The starting design was a nanobody modelled against an IPT/TIG domain-containing protein from Gordonia. All structures and binding outcomes described here were computed, and none was measured experimentally.

Target sequence: MHTSFTPARRAATAVLATGIALGGLVAVDSAADAAPRPTVSVSKTSNLNPNGEWLTVSGKGFSGKNFGIYVGLAQDNKYGPTKQNSFGETKWLKPNEIRGGKFTTRIKVKAVSGKINCKVNRCSIRTLSAHGVPDRTQDTKTPVSFRAF

Starting nanobody: QVKLEESGGGLVQAGGSLRLSCAASERLFGDYAMAWFRQAPGAEREFVAVILWSGGRTYYADSVKGRFTISRDNAKVTVYLQMNNLKREDTAVYFCAVDRIPTRGESGAPYIYWGQGTQVTVSS

Computed backbone of the complex, before any changes:
């Protein structure tokens, strides 16, 4: 979900031509290969136990800069990088926990925690720069859902 | 419950300086950061600067780098924002915030305490 791009949308490559190719081929560039975008893998994303589910969250392509990142469960329609009421279970991973652009951590999530309610709202596991730092390059979103009833 | 008390705001001419202070009502334990945000009328609250309480590392929004300095006094549990070379676009209510999440190795809902804000008005 996050940006994008990555895999990139315009690819097959070759050569190109006068004029038009300028914008299009750009960039695509392989640049995608050269400029990693952060990605996240979550061990289970559907039918989660609403009373508590341990998830393993692994990431790669993260910068490890500034104060590191938050990794946590957020309610999509409340989400903002400084909107405290948009988060339930969350961890702070410091820069030294993001080694070689990678991390693996465990977080126990519940459908209702803090001020969020994932029984009736869409929620996602999110990463973002910690402490309000406005670097949006570390943002990722992985939708999750809890089993009903 | 932690209370945050900001002070030091006021009216200042462009090019001038102000120093904001924010004191916490009680000692805070564990890993946390103290930060300044600001909100101009009709705008969303935006990040200004943050200092990590342990170790004192700082980060600044690009718009204030080189002009603003965040610092702290551990004994008073107080964070400061020295604002130099003020510009009209710095006019806003400035909020102090404490950002604390559960200790590493645990998870839980994060919480942030906010002050009530102090007005800074930069006149031309």

Residues were numbered sequentially along each chain, not by an antibody scheme. The binder's CDR3 lay along a target strand, with Ile101 against target Tyr70 and Trp92, and Asp99 hydrogen-bonded to target Tyr70 and His131. In CDR1, Asp31 formed a salt bridge with target Lys94. CDR2 gathered around target Phe67, while framework residues Phe37 and Phe47 met target loops. This design served as the first reference, the best design so far, on which each variant was built.

## Variant 1

With p.Asp99Ser, p.Ser107Arg, p.Gly108Phe and p.Tyr111Leu, the modelled interface deteriorated sharply. Binder Asp99 had supplied hydrogen bonds, and the Gly108 backbone had bonded to target Glu89 and Thr90. The variant could not be placed reliably, so its contacts were unknown and no single edit could be blamed.

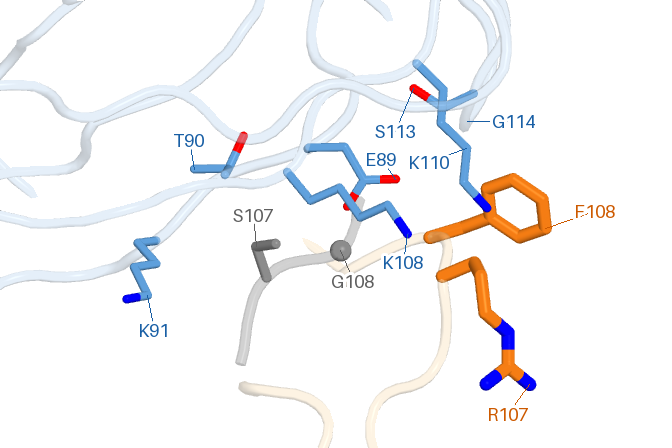
Edits p.Ser107Arg and p.Gly108Phe, laid onto the earlier pose near target Glu89, Thr90 and Lys91, with old side chains gray, new ones orange and target residues blue. Here and below, any dashes link polar atoms that lie close in one sampled model; the text goes by what most predictions agree on, which may be fewer bonds.

## Variant 2

The edit p.Ala33Ile was predicted to weaken binding. Both side chains at this CDR1 position rested against target His131. Isoleucine found no additional partner, and its branched bulk may have fitted the space less well.

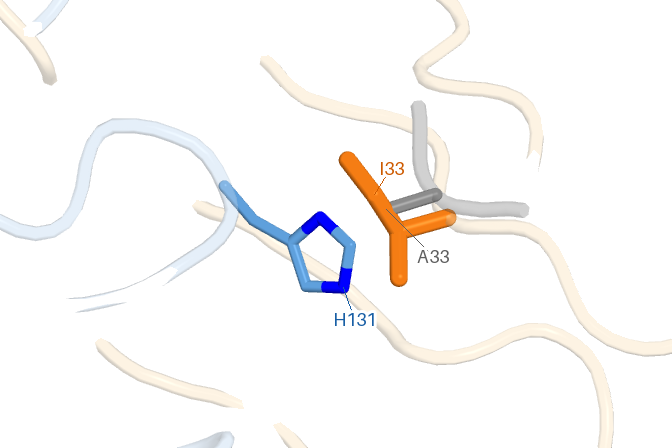
Edit p.Ala33Ile beside target His131.

## Variant 3

Together, p.Ile101Val and p.Ile112Gln improved the modelled interface, and both were carried forward. The smaller Val101 kept target Tyr70 and Trp92 and added Thr90 and Lys91, while binder Pro102 gained a backbone hydrogen bond with target Trp92. Removing one carbon may have let CDR3 settle closer to the strand. Gln112 only grazed target Gln84, where isoleucine had packed, but the two edits' effects were not separated.

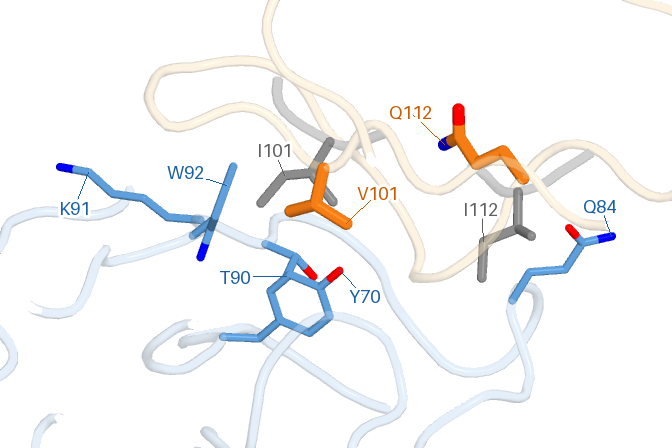
Edits p.Ile101Val and p.Ile112Gln with target Tyr70, Gln84 and Thr90 to Trp92.

## Variant 4

Combining p.Ala33Leu with p.Thr103Trp was predicted to weaken binding greatly. Binder Ala33 had touched target His131, and Thr103 had touched target Trp92. Both edits added bulk, so crowding was plausible, but no dependable pose emerged to confirm it.

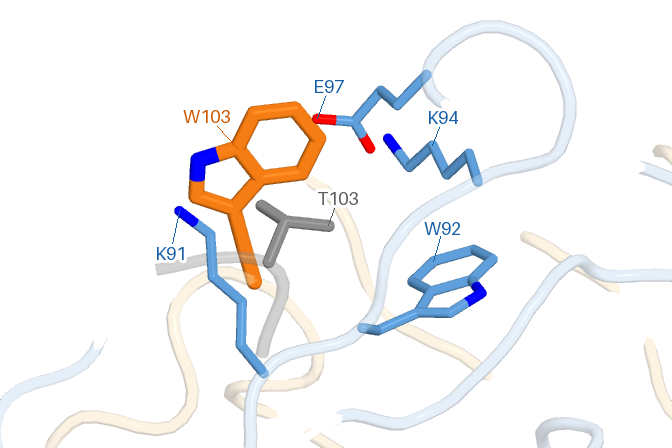
Edit p.Thr103Trp near target Trp92, Lys94 and Glu97.

## Variant 5

With p.Asp99Ser alone, the modelled interface deteriorated. Serine kept the hydrogen bond to target Tyr70 but lost contact with His131. Farther along CDR3, Val101 left target Thr90 and Lys91, and Pro102 lost its backbone bond to target Trp92, suggesting that position 99 influenced how the loop sat.

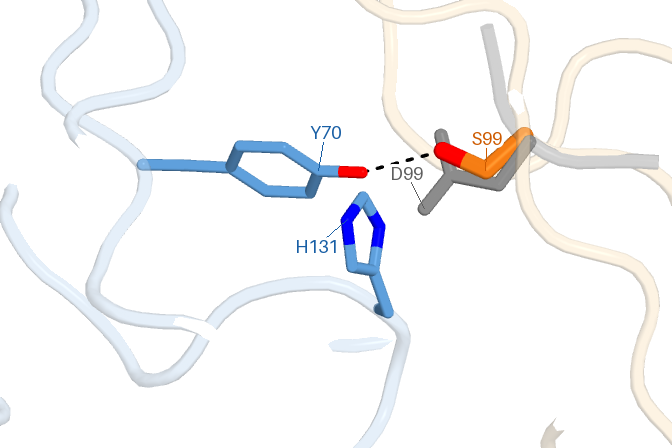
Edit p.Asp99Ser with target Tyr70 and His131.

## Variant 6

The pair p.Val50Leu and p.Ser107Lys left predicted binding about the same, and the reference stood. In CDR2, Leu50 reached target His131 as well as Phe67. Lys107 replaced a backbone hydrogen bond to target Glu89 with a salt bridge. Losses elsewhere, including binder Val101's packing against target Tyr70 and Thr90, may have offset these gains.

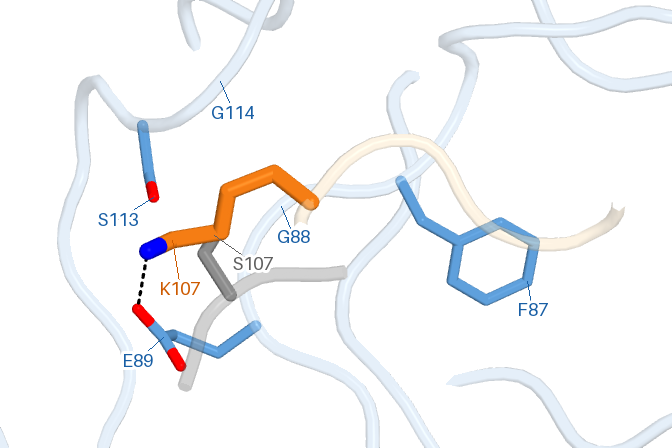
Edit p.Ser107Lys near target Glu89 and Gly114.

## Variant 7

The edit p.Pro102Asp was predicted to strengthen binding and entered the reference. Proline and aspartate made the same backbone hydrogen bond with target Trp92, so the contacts did not explain the gain.

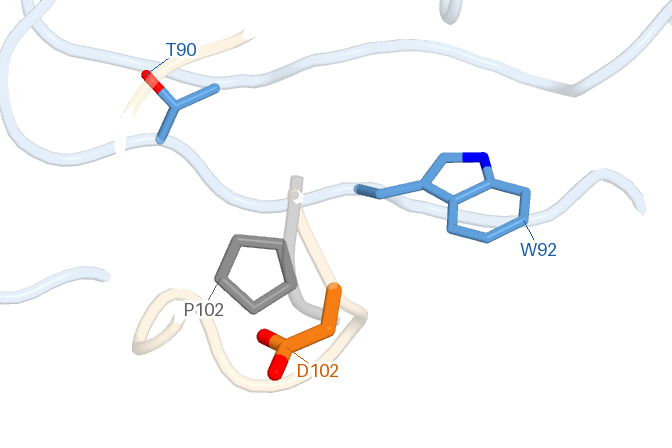
Edit p.Pro102Asp beside target Thr90 and Trp92.

## Variant 8

After p.Asp31Asn, p.Arg57Phe, p.Asp102Leu and p.Thr103Ser, the modelled interface deteriorated markedly. Neutral Asn31 lost the salt bridge to target Lys94, and Ser103 no longer touched that lysine. Phe57 stayed against target Phe67 but could not donate arginine's hydrogen bond to the Asn66 backbone. Leu102 lay against target Trp92 without the backbone bond. Any of these losses could have contributed.

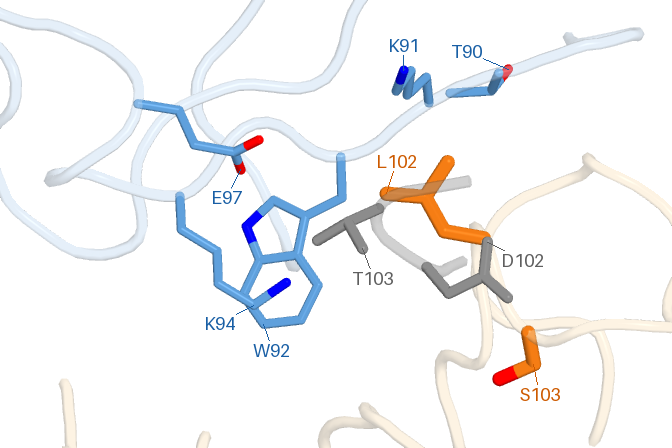
Edits p.Asp102Leu and p.Thr103Ser near target Trp92 and Lys94.

## Variant 9

On its own, p.Val101Glu was predicted to weaken binding severely. Valine had nestled among target Tyr70, Thr90, Lys91 and Trp92, whereas glutamate paired with target Lys94. The pose shifted, and the framework lost contacts with target Thr82 and Pro134. The partly aromatic patch probably suited a nonpolar side chain better than a charge, which is costly to bury.

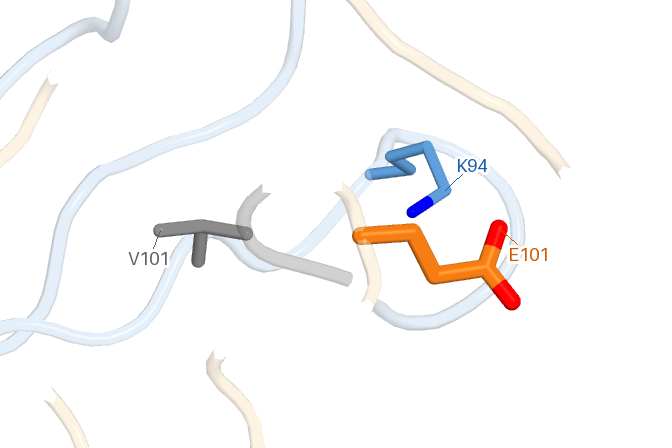
Edit p.Val101Glu with target Lys94, the old binder laid onto the new pose.

## Variant 10

Predicted binding was essentially unchanged by p.Ser107Asp, and the reference was retained. Neither side chain held a consistent contact with the target.

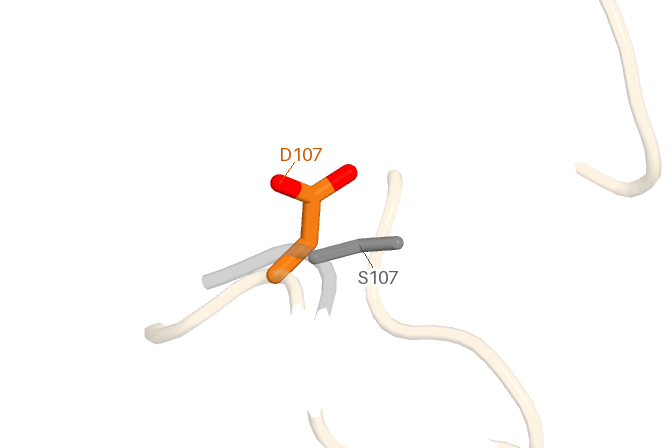
Edit p.Ser107Asp, with no target residue close enough to draw.

## Variant 11

With p.Ala109Arg, the modelled interface held level, so the edit was not kept. Alanine had rested on target Phe87; arginine hydrogen-bonded to that residue's backbone and reached target Gly114. The cost of ordering a long, flexible side chain may have cancelled the benefit.

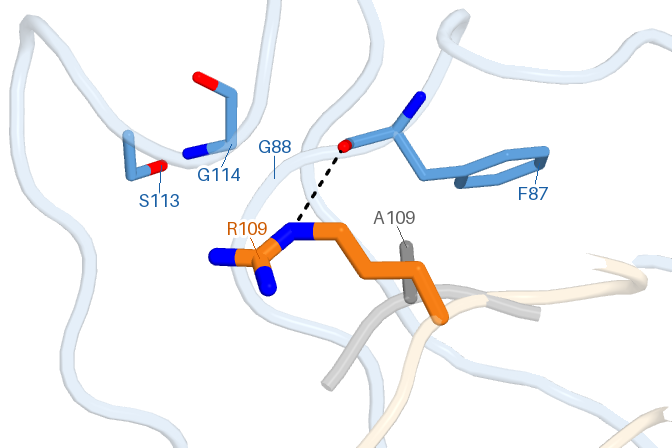
Edit p.Ala109Arg near target Phe87 and Gly114.

## Variant 12

Pairing p.Asp99Thr with p.Ser107Asp made the modelled interface deteriorate steeply. Thr99 kept the hydrogen bond to target Tyr70 but merely touched His131, and Asp107 found no steady partner. As with Ser99 in variant 5, CDR3 lost packing against target Thr90 and Lys91 and the backbone bond to Trp92. Since p.Ser107Asp alone had been neutral, threonine was the likelier cause in this setting.

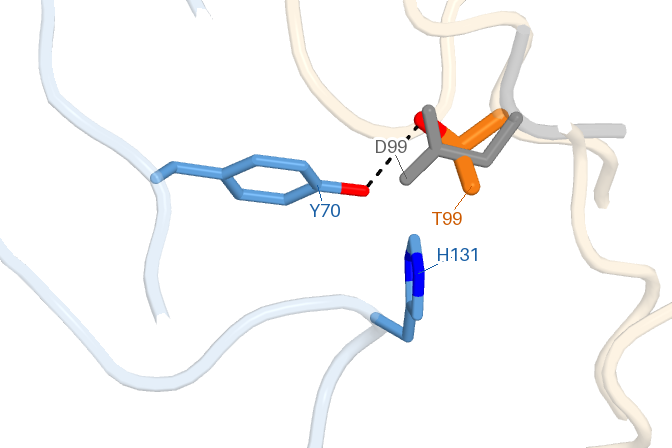
Edit p.Asp99Thr with target Tyr70 and His131.

## Variant 13

The edit p.Gly108Lys made little difference to predicted binding and was set aside. Glycine had only brushed target Thr90, while lysine lay against target Ser113 and Gly114. There was apparently room for a long side chain, but little reward.

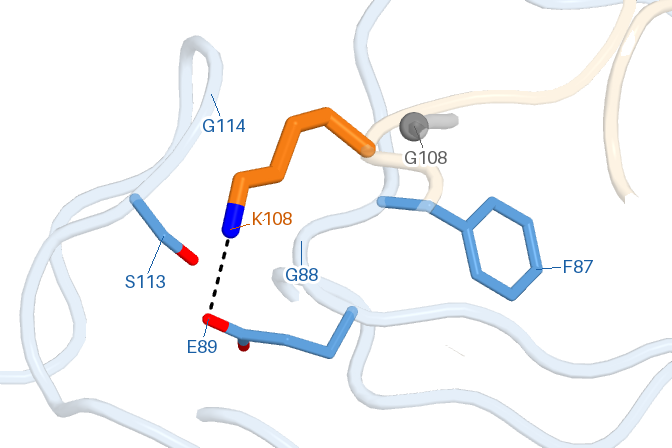
Edit p.Gly108Lys near target Glu89, Ser113 and Gly114.

## Variant 14

The combination of p.Asp99Thr, p.Asp102Pro, p.Ser107Asp and p.Tyr111Glu was predicted to strengthen binding and became the reference. Thr99 lay against target Gln84, giving up aspartate's bonds to Tyr70 and His131. Binder Tyr111 had also bonded to target His131, whereas Glu111 only skimmed target Asn85.

In exchange, CDR3 engaged more of the strand. Asp107 formed a salt bridge with target Lys91, the backbones of Glu106 and Gly108 bonded to target Lys91 and Thr90, and the restored Pro102 kept the bond to target Trp92. Two of these edits had fared badly together in variant 12, so their effect evidently depended on position 102, position 111 or both.

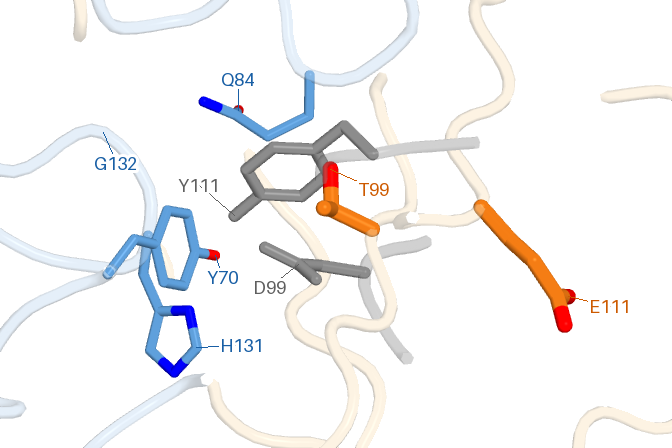
Edits p.Asp99Thr and p.Tyr111Glu with target Tyr70, Gln84 and His131.

## Variant 15

With p.Arg57Ser, p.Val101Phe, p.Thr103Ser and p.Gln112Ile, the modelled interface deteriorated greatly. Ser57 still met target Phe67, but Ser103 lost target Trp92. The larger Phe101 reached target His131 in place of Thr90 and Lys91, and two backbone bonds to the strand disappeared. Nonpolar Ile112 lost glutamine's hydrogen bonds to target Thr82, Gln84 and Asn85. The damage could not be assigned to one edit.

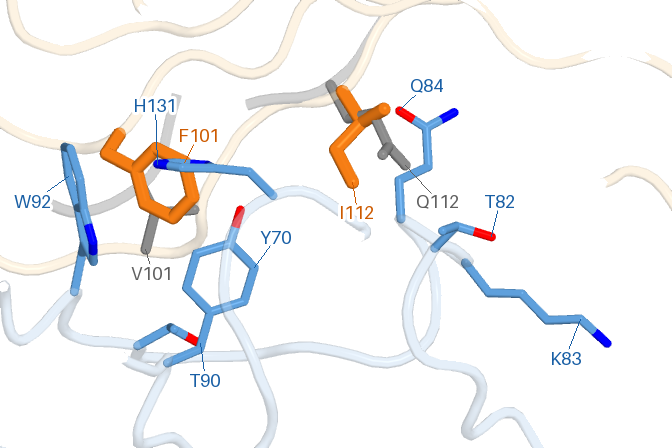
Edits p.Val101Phe and p.Gln112Ile with target Tyr70, Thr82, Gln84, Trp92 and His131.

## The resulting design

Variant 14 was the best overall, with predicted binding far stronger than at the start. Its net edits, all in CDR3, were p.Asp99Thr, p.Ile101Val, p.Ser107Asp, p.Tyr111Glu and p.Ile112Gln.

Final nanobody: QVKLEESGGGLVQAGGSLRLSCAASERLFGDYAMAWFRQAPGAEREFVAVILWSGGRTYYADSVKGRFTISRDNAKVTVYLQMNNLKREDTAVYFCAVTRVPTRGEDGAPEQYWGQGTQVTVSS

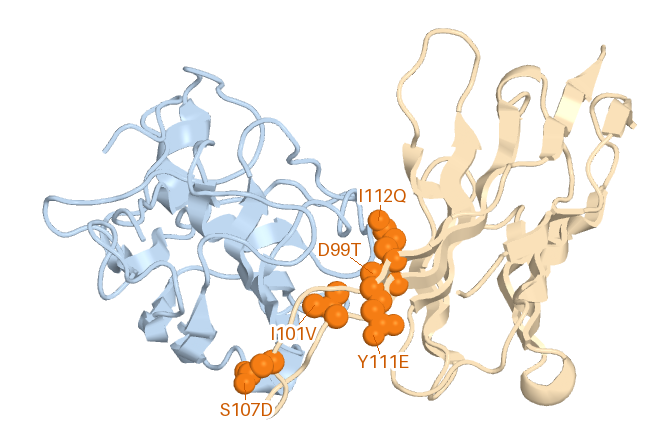
The final complex, with the target pale blue, the binder pale orange and side chains that differ from the start as orange spheres.

The predictions favored a CDR3 whose backbone bonded along target Thr90 to Trp92, with compact, nonpolar Val101 against target Tyr70 and Trp92, and polar Gln112 beside target Gln84. The best design also kept acidic Asp31 at target Lys94, small Ala33 at target His131, and Val50, Leu52, Arg57 and Tyr59 around target Phe67, supported by the framework phenylalanines. Binder Thr99 and Asp107 were favored only in company with Pro102 and Glu111.

Basic side chains at binder positions 107 to 109 brought no predicted gain. The changes to avoid were added bulk at binder position 33, a negative charge or possibly a large ring at 101, and replacement of Asp99 without compensating changes in the loop.